# Fitting a minibinder to a DUF1805 protein

How do you grip a surface where oily side chains sit among polar groups and exposed backbone? A binder has to cover the oil while leaving hydrogen-bonding groups with partners. That is the problem posed by this site on a DUF1805 domain-containing protein from *Massilicoli timonensis*. All structures and binding changes here are computed, not measured.

The target: MKTMQLHGEYFIAVTIRLPHNEIRLITCTHGILCTAQFSVSFTQEHRSQCVMAIVEQGDSFEELLESQIISCTAAAAAKGITVGMSGEEALFGMFS

The starting 91-residue minibinder: MSKLEKFKKKIIDVLYDIIEEWKKKNGDDPPYSITMIAEEEDEGNKEVVEFVIKIKIDDKEVEIEFSAPINNENPLGIIIIIIAAKTLIFQ

Predicted complex (target, then binder):
């Protein structure tokens, strides 16, 4: 299943395939759960305006959800998202 | 035009704009292709479309796979996919 439904909300699970790498992220209308590698694709300006929670690695969508947040943007912190939360907790925190 | 075709067109138009911007910036016209497969699926209470988008420019390639509801009102997700494609292909 490539679309996720949690508490009546739909999340978009995205896989980006490169010749030697795969990058996974989960997004909703309120923010992004992604890997450190993907986060560098955004400018500092874009990151400052985006609710973003960042984990170290996501070799599966399950890993993204279960891993601990290693960093987050100021917009995410304003919603109560903190380092050490699981990815799943952070995604739900984006709706606050 | 159907909702699916309108959605597909929106994605394709943005991808062509990104490629044209790159060509203009670099003064170059390399061979490129965009391939999109979009299939509708029924997942519980919403119709879902699975997208597989392959972008190739010269010797660089990226494939983007995601599923979204046909009435998707998550424009942030689409924009992120587009930005990622631009960044990962072009630098």
């Amino acid at each position: 299943m490539k679309t996720m439904q949690l508490h009546g909300e739909y999340f978009i699970a995205v896989t980006i395939r490169l010749p030697h790498n795969e990058i996974r992220l989960i997004t909703c209308t309120h923010g992004i759960l992604c890997t450190a590698q993907f986060s560098v694709s955004f400018t500092q300006e874009h990151r400052s305006q985006c609710v973003m929670a960042i984990v170290e690695q996501g070799d599966s969508f399950e890993e993204l959800l279960e891993s601990q947040i290693i960093s987050c943007t100021a917009a995410a912190a304003a919603k109560g998202i903190t380092v050490g939360m699981s990815g799943e907790e952070a995604l739900f925190g984006m709706f606050s | 035009m159907s909702k699916l075709e309108k959605f597909k067109k929106k994605i394709i138009d943005v991808l062509y704009d990104i490629i044209e911007e790159w060509k203009k910036k670099n003064g170059d016209d390399p061979p490129y292709s965009i391939t999109m497969i979009a299939e509708e699926e029924d997942e519980g209470n919403k119709e879902v479309v699975e997208f597989v988008i392959k972008i190739k420019i010269d010797d660089k390639e990226v494939e983007i796979e995601f599923s979204a509801p046909i009435n998707n009102e998550n424009p942030l997700g689409i924009i992120i996919i587009i930005i990622a494609a631009k960044t990962l292909i072009f630098q």

The binder's third strand pairs with a target strand through backbone hydrogen bonds to Thr15 and Arg17, while its second helix lies against target Ile32, Phe38 and Phe42. Every mutation is in the binder, and each mutant is built on and compared with the best design so far.

## Gly77Gln

Gly77, in the second helix, only grazes target Thr27. Is a glutamine here worth pursuing? Yes, it is predicted to bind better, and it stays. Gln77 packs against target Ile12, probably filling space that glycine left empty, and binder Thr87 gains a hydrogen bond to target Ser41.

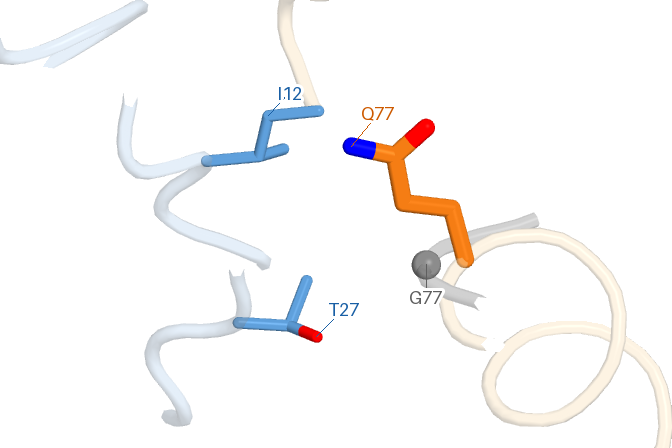
Gly77Gln near target Ile12 and Thr27, with the old residue in gray, the new in orange and the target in blue. Throughout, dashed lines are the polar contacts of just the one model drawn; the text follows the consensus of the predictions, so the two can differ.

## Phe66Leu

Phe66, on the third strand, rests on target Ile12 and Val14. Does leucine send predicted binding up, down or nowhere? Far down, leaving no reliable model of the complex. Leucine is oily too, so the ring's size and shape likely matter.

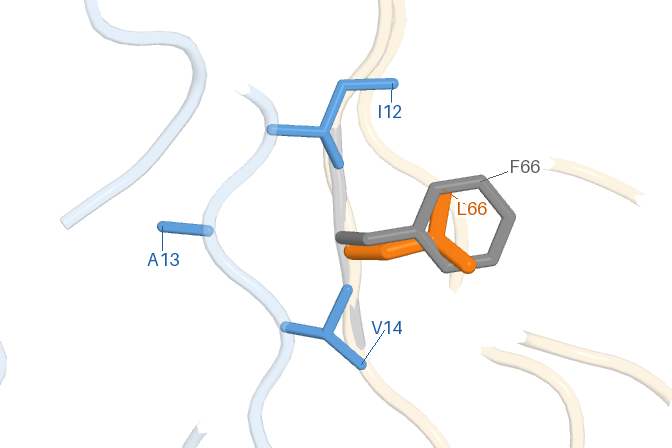
Phe66Leu beside target Ile12, Ala13 and Val14.

## Phe66Arg

Does replacing that same ring with arginine weaken or strengthen binding? It weakens it sharply in the prediction, again without a convincing bound structure. Arginine has length, but presumably makes a poor cover for two hydrocarbon side chains.

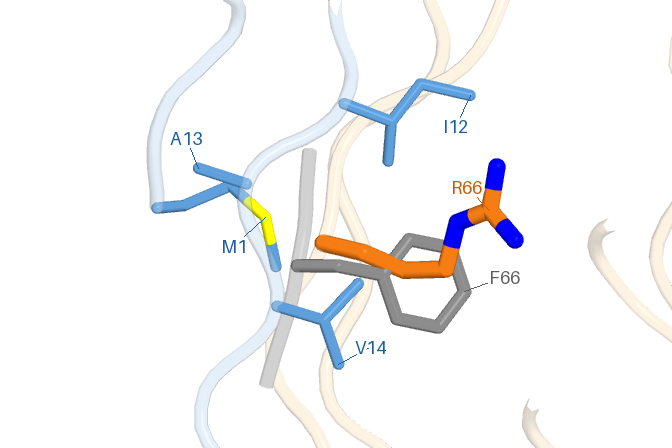
Phe66Arg with target Met1, Ile12, Ala13 and Val14.

## Glu41Asp

Glu41, on the first strand, just brushes target Lys2. If it shortens to aspartate, which way should binding move? Downward, most likely. Asp41 has no lasting target contact, and the hydrogen bond to target Ser41 disappears. The shorter acid may reach the lysine less well, though the contacts offer no clear explanation.

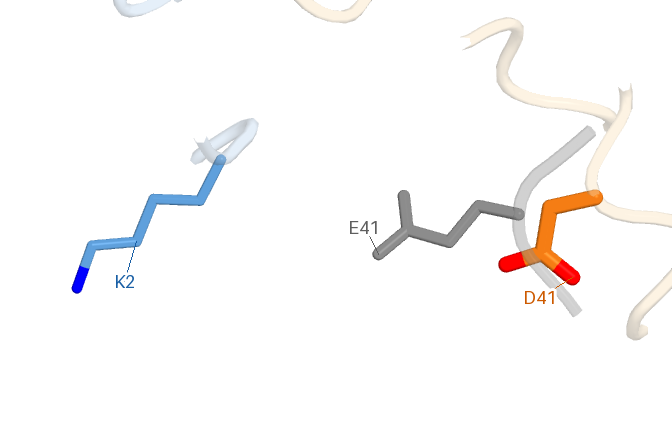
Glu41Asp near target Lys2.

## Ile64Glu

Ile64, on the third strand, lightly touches target Val14 and Thr15, and packed on Ile16 in the starting design. Is glutamate positive, negative or neutral for predicted affinity? Strongly negative, and the binder finds no dependable placement. This position probably needs hydrocarbon against the target's oily strand.

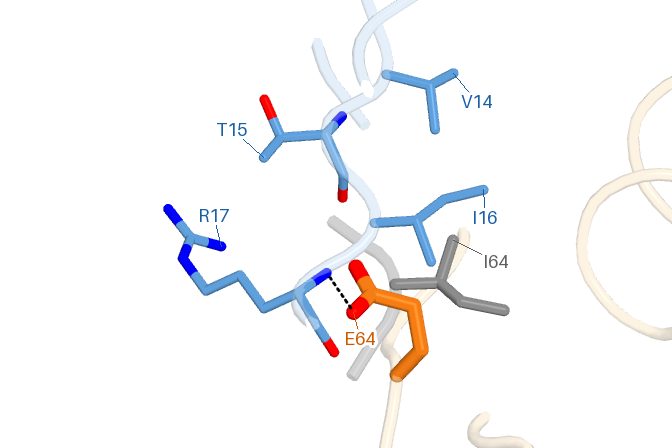
Ile64Glu along target Val14, Thr15, Ile16 and Arg17.

## Glu65Gly

Next door, Glu65 makes a backbone hydrogen bond to target Thr15 and a salt bridge to Arg17. Is the glycine mutant worth pursuing? No, it is predicted to bind worse. The backbone bond survives, but the salt bridge goes, as do helix contacts with target Ser41 and Leu18. Glycine offers no side chain to the target and may also loosen the strand.

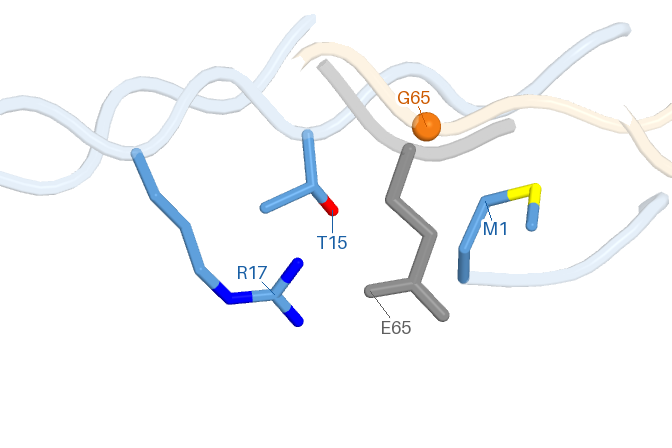
Glu65Gly with target Met1, Thr15 and Arg17.

## Asn72Gln

Asn72 sits in a loop, in faint contact with target Ile12. With glutamine, is predicted binding up, down or flat? Up, and this becomes the best design so far. Gln72 packs on target Tyr10, plausibly thanks to its extra carbon, while binder Gln77 picks up target Thr29.

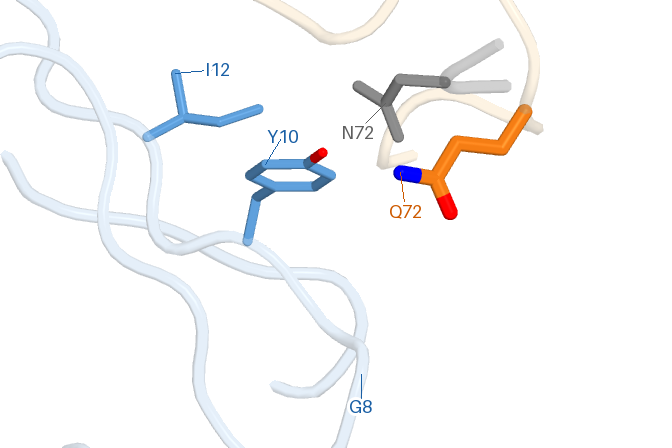
Asn72Gln among target Gly8, Tyr10 and Ile12.

## Ile64Leu and Ile83Thr

Ile64 now leans on target Ile16, and Ile83, in the second helix, skims target His46. Does swapping in leucine and threonine weaken or strengthen binding? The pair is predicted to weaken it greatly. Leu64 only grazes target Thr15 and Ile16, and Thr83 loses steady contact. Isoleucine's branching may suit the strand better, but either mutation could be responsible.

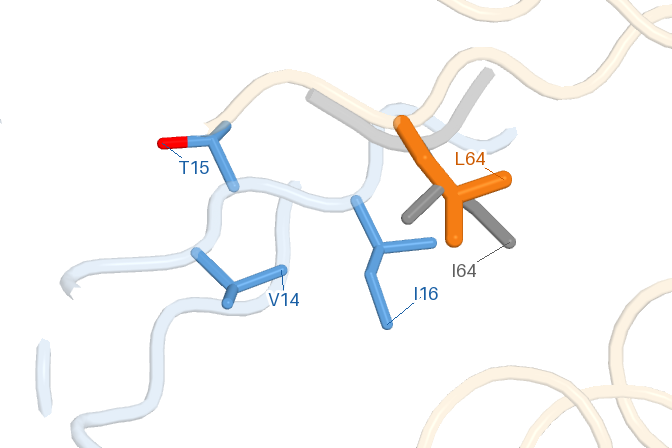
Ile64Leu beside target Val14, Thr15 and Ile16.

## Ala84Asp

Ala84, in the second helix, nestles against target Phe38, Ser41 and Phe42. Where would aspartate take binding? Steeply downward, the model suggests. Asp84 still meets both rings but no longer packs on the serine, and binder Ile78 loses target Ile12. Burying a charge against phenylalanines is probably costly.

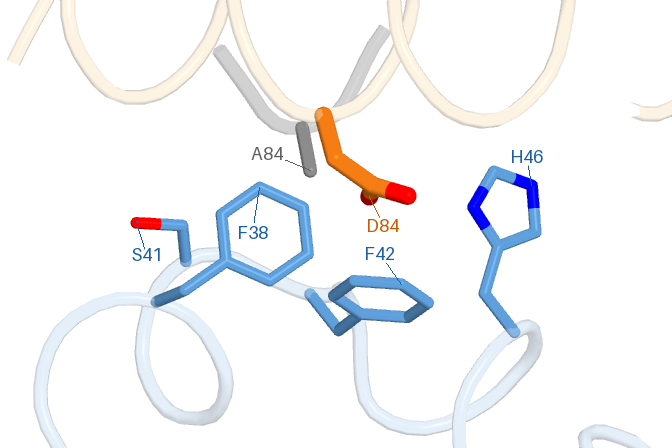
Ala84Asp facing target Phe38, Ser41, Phe42 and His46.

## Ile81Asp

One turn earlier, Ile81 fits among target Leu25, Thr27, Ile32 and Phe38. How does aspartate rate for affinity? As a large predicted loss, with no trustworthy bound arrangement. This mostly oily pocket likely cannot repay the cost of stripping water from a carboxylate.

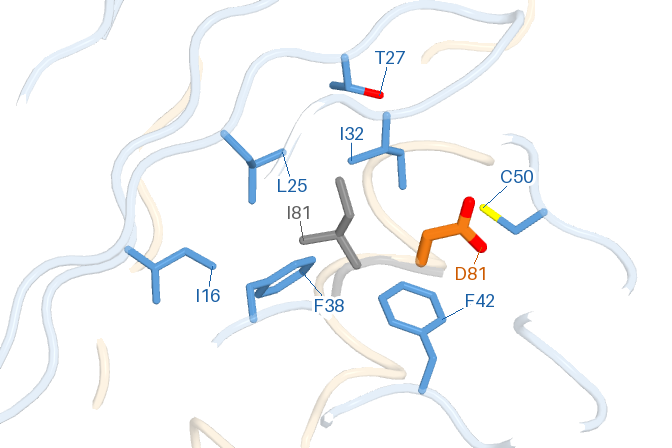
Ile81Asp amid target Ile16, Leu25, Thr27, Ile32, Phe38, Phe42 and Cys50.

## Ser67Ala and Ala68Met

On the third strand, Ser67 lightly touches target Lys2, Thr3, Ile12 and Ala13, while Ala68 just reaches Ile12. Is the alanine–methionine mutant worth pursuing? Yes, predicted binding improves, and both mutations carry forward. Ala67 keeps the same light contacts and Met68 packs on target Ile12. The added oily contact may outweigh the salt bridges that binder Glu50 and Glu65 lose to target Lys2, although neither mutation is tested alone.

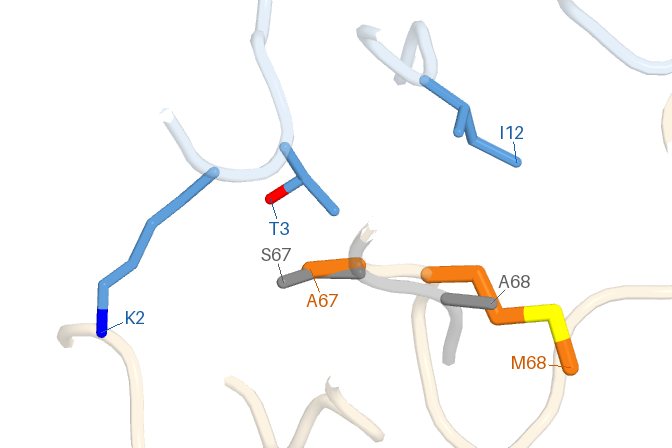
Ser67Ala and Ala68Met near target Lys2, Thr3 and Ile12.

## Ile64Gln

Ile64 still packs on target Ile16. Does glutamine move predicted binding up, down or not at all? Far down, with no credible docked structure. Since a neutral amide fares badly too, the trouble with glutamate probably goes beyond charge to the loss of isoleucine's oily shape.

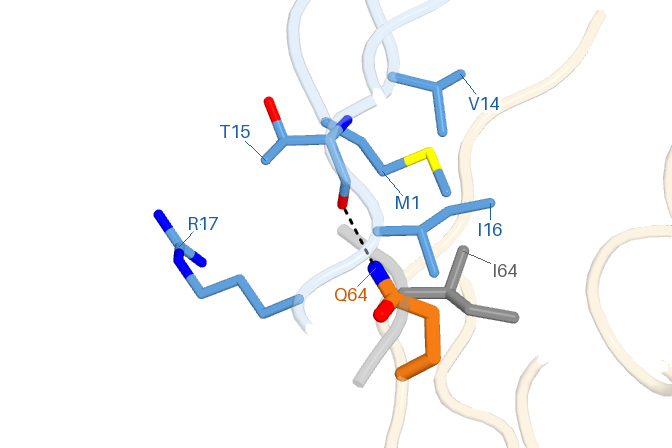
Ile64Gln with target Met1, Val14, Thr15, Ile16 and Arg17.

## Glu61Ser and Glu65Leu

Glu61, on the third strand, skirts target Arg17, Leu18 and Pro19, while Glu65 bonds with Thr15 and Arg17. Do serine and leucine weaken or strengthen binding? Neither: the prediction holds about steady, and the pair is not kept. Ser61 stays peripheral. Leu65 retains the backbone bond and packs on target Met1, Thr15 and Arg17, which may make up for the missing salt bridge.

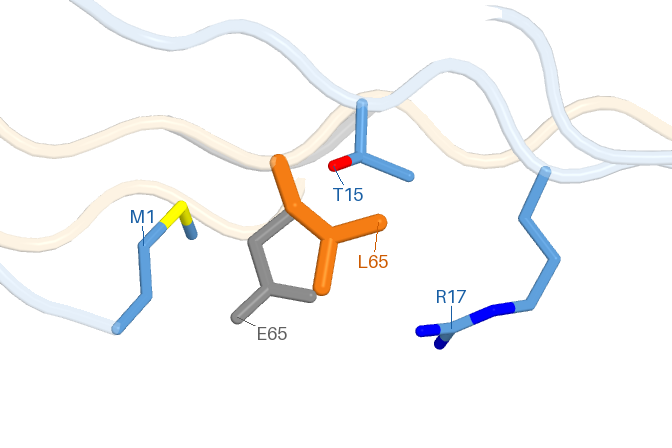
Glu65Leu beside target Met1, Thr15 and Arg17.

## Glu43Met

Glu43, on the first strand, packs on target Lys2 and hydrogen-bonds to Thr3. Which way would methionine shift predicted binding? Probably nowhere, so glutamate stays. Met43 makes no sustained contact, but binder Glu50 regains its salt bridge to target Lys2, perhaps compensating.

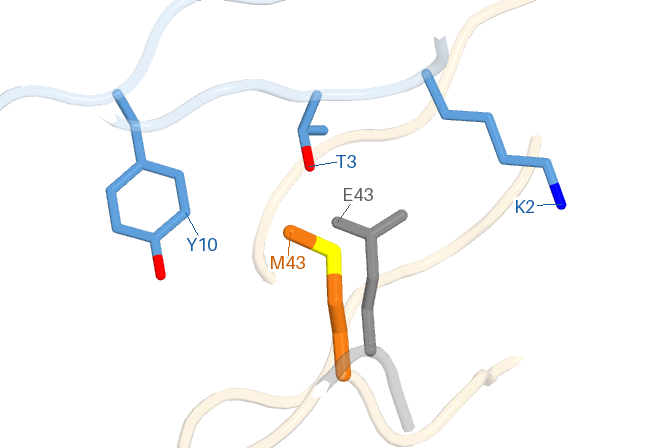
Glu43Met near target Lys2, Thr3 and Tyr10.

## Glu65Lys

Glu65 still pairs with target Thr15 and Arg17. Is lysine positive, negative or neutral for affinity? Negative, according to the prediction. The backbone bond persists, but a positive charge now sits close to target Arg17, likely turning attraction into repulsion.

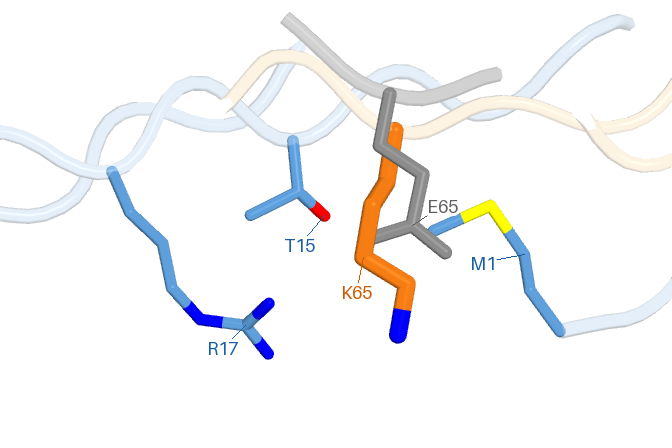
Glu65Lys with target Met1, Thr15 and Arg17.

## Glu65Asp

Is it worth shortening Glu65, the partner of target Arg17, to aspartate? Not for binding, which is predicted to be about the same, so glutamate remains. Asp65 keeps both the backbone bond and the salt bridge, suggesting that either acid can reach.

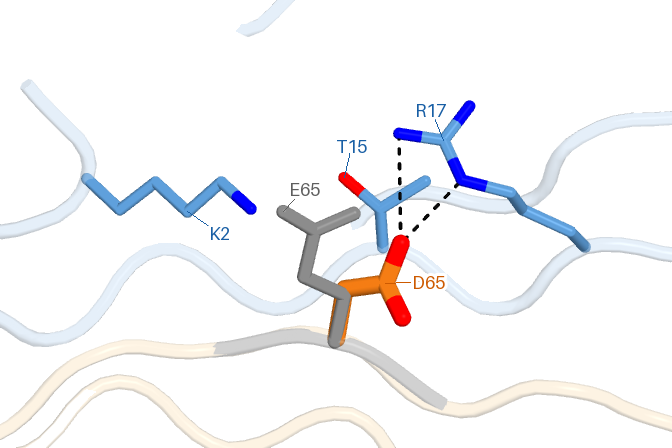
Glu65Asp with target Lys2, Thr15 and Arg17.

## What this target wants

The best design overall carries Ser67Ala, Ala68Met, Asn72Gln and Gly77Gln. It is predicted to bind far better than the start, with a confidently modelled interface.

Its sequence: MSKLEKFKKKIIDVLYDIIEEWKKKNGDDPPYSITMIAEEEDEGNKEVVEFVIKIKIDDKEVEIEFAMPINQENPLQIIIIIIAAKTLIFQ

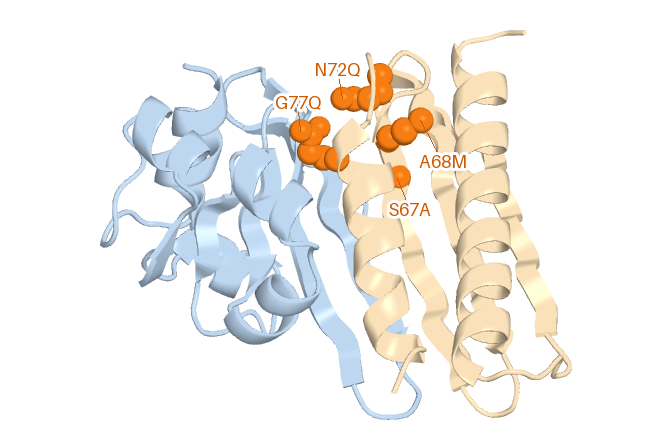
The final complex, with the target pale blue, the binder pale orange and the mutated side chains as orange spheres.

The predictions favor a paired strand backed by closely fitted oily side chains. Binder residues 63 and 65 supply the backbone hydrogen bonds, Ile64 covers target Ile16, and Phe66 covers Ile12 and Val14. On the helix, they favor a bulky hydrophobe at 81 and a small, uncharged residue at 84, against target Phe38 and Phe42.

Around this core, longer side chains are favored: glutamine at 72 and 77, and methionine at 68 alongside alanine at 67. Position 65 accepts either acid, or leucine when tested with Ser61.

The predictions argue against charge at 64, 66, 81 or 84, glutamine at 64, glycine or lysine at 65, and a shorter acid at 41. Even oily substitutes need the right shape, as leucine at 66 suggests.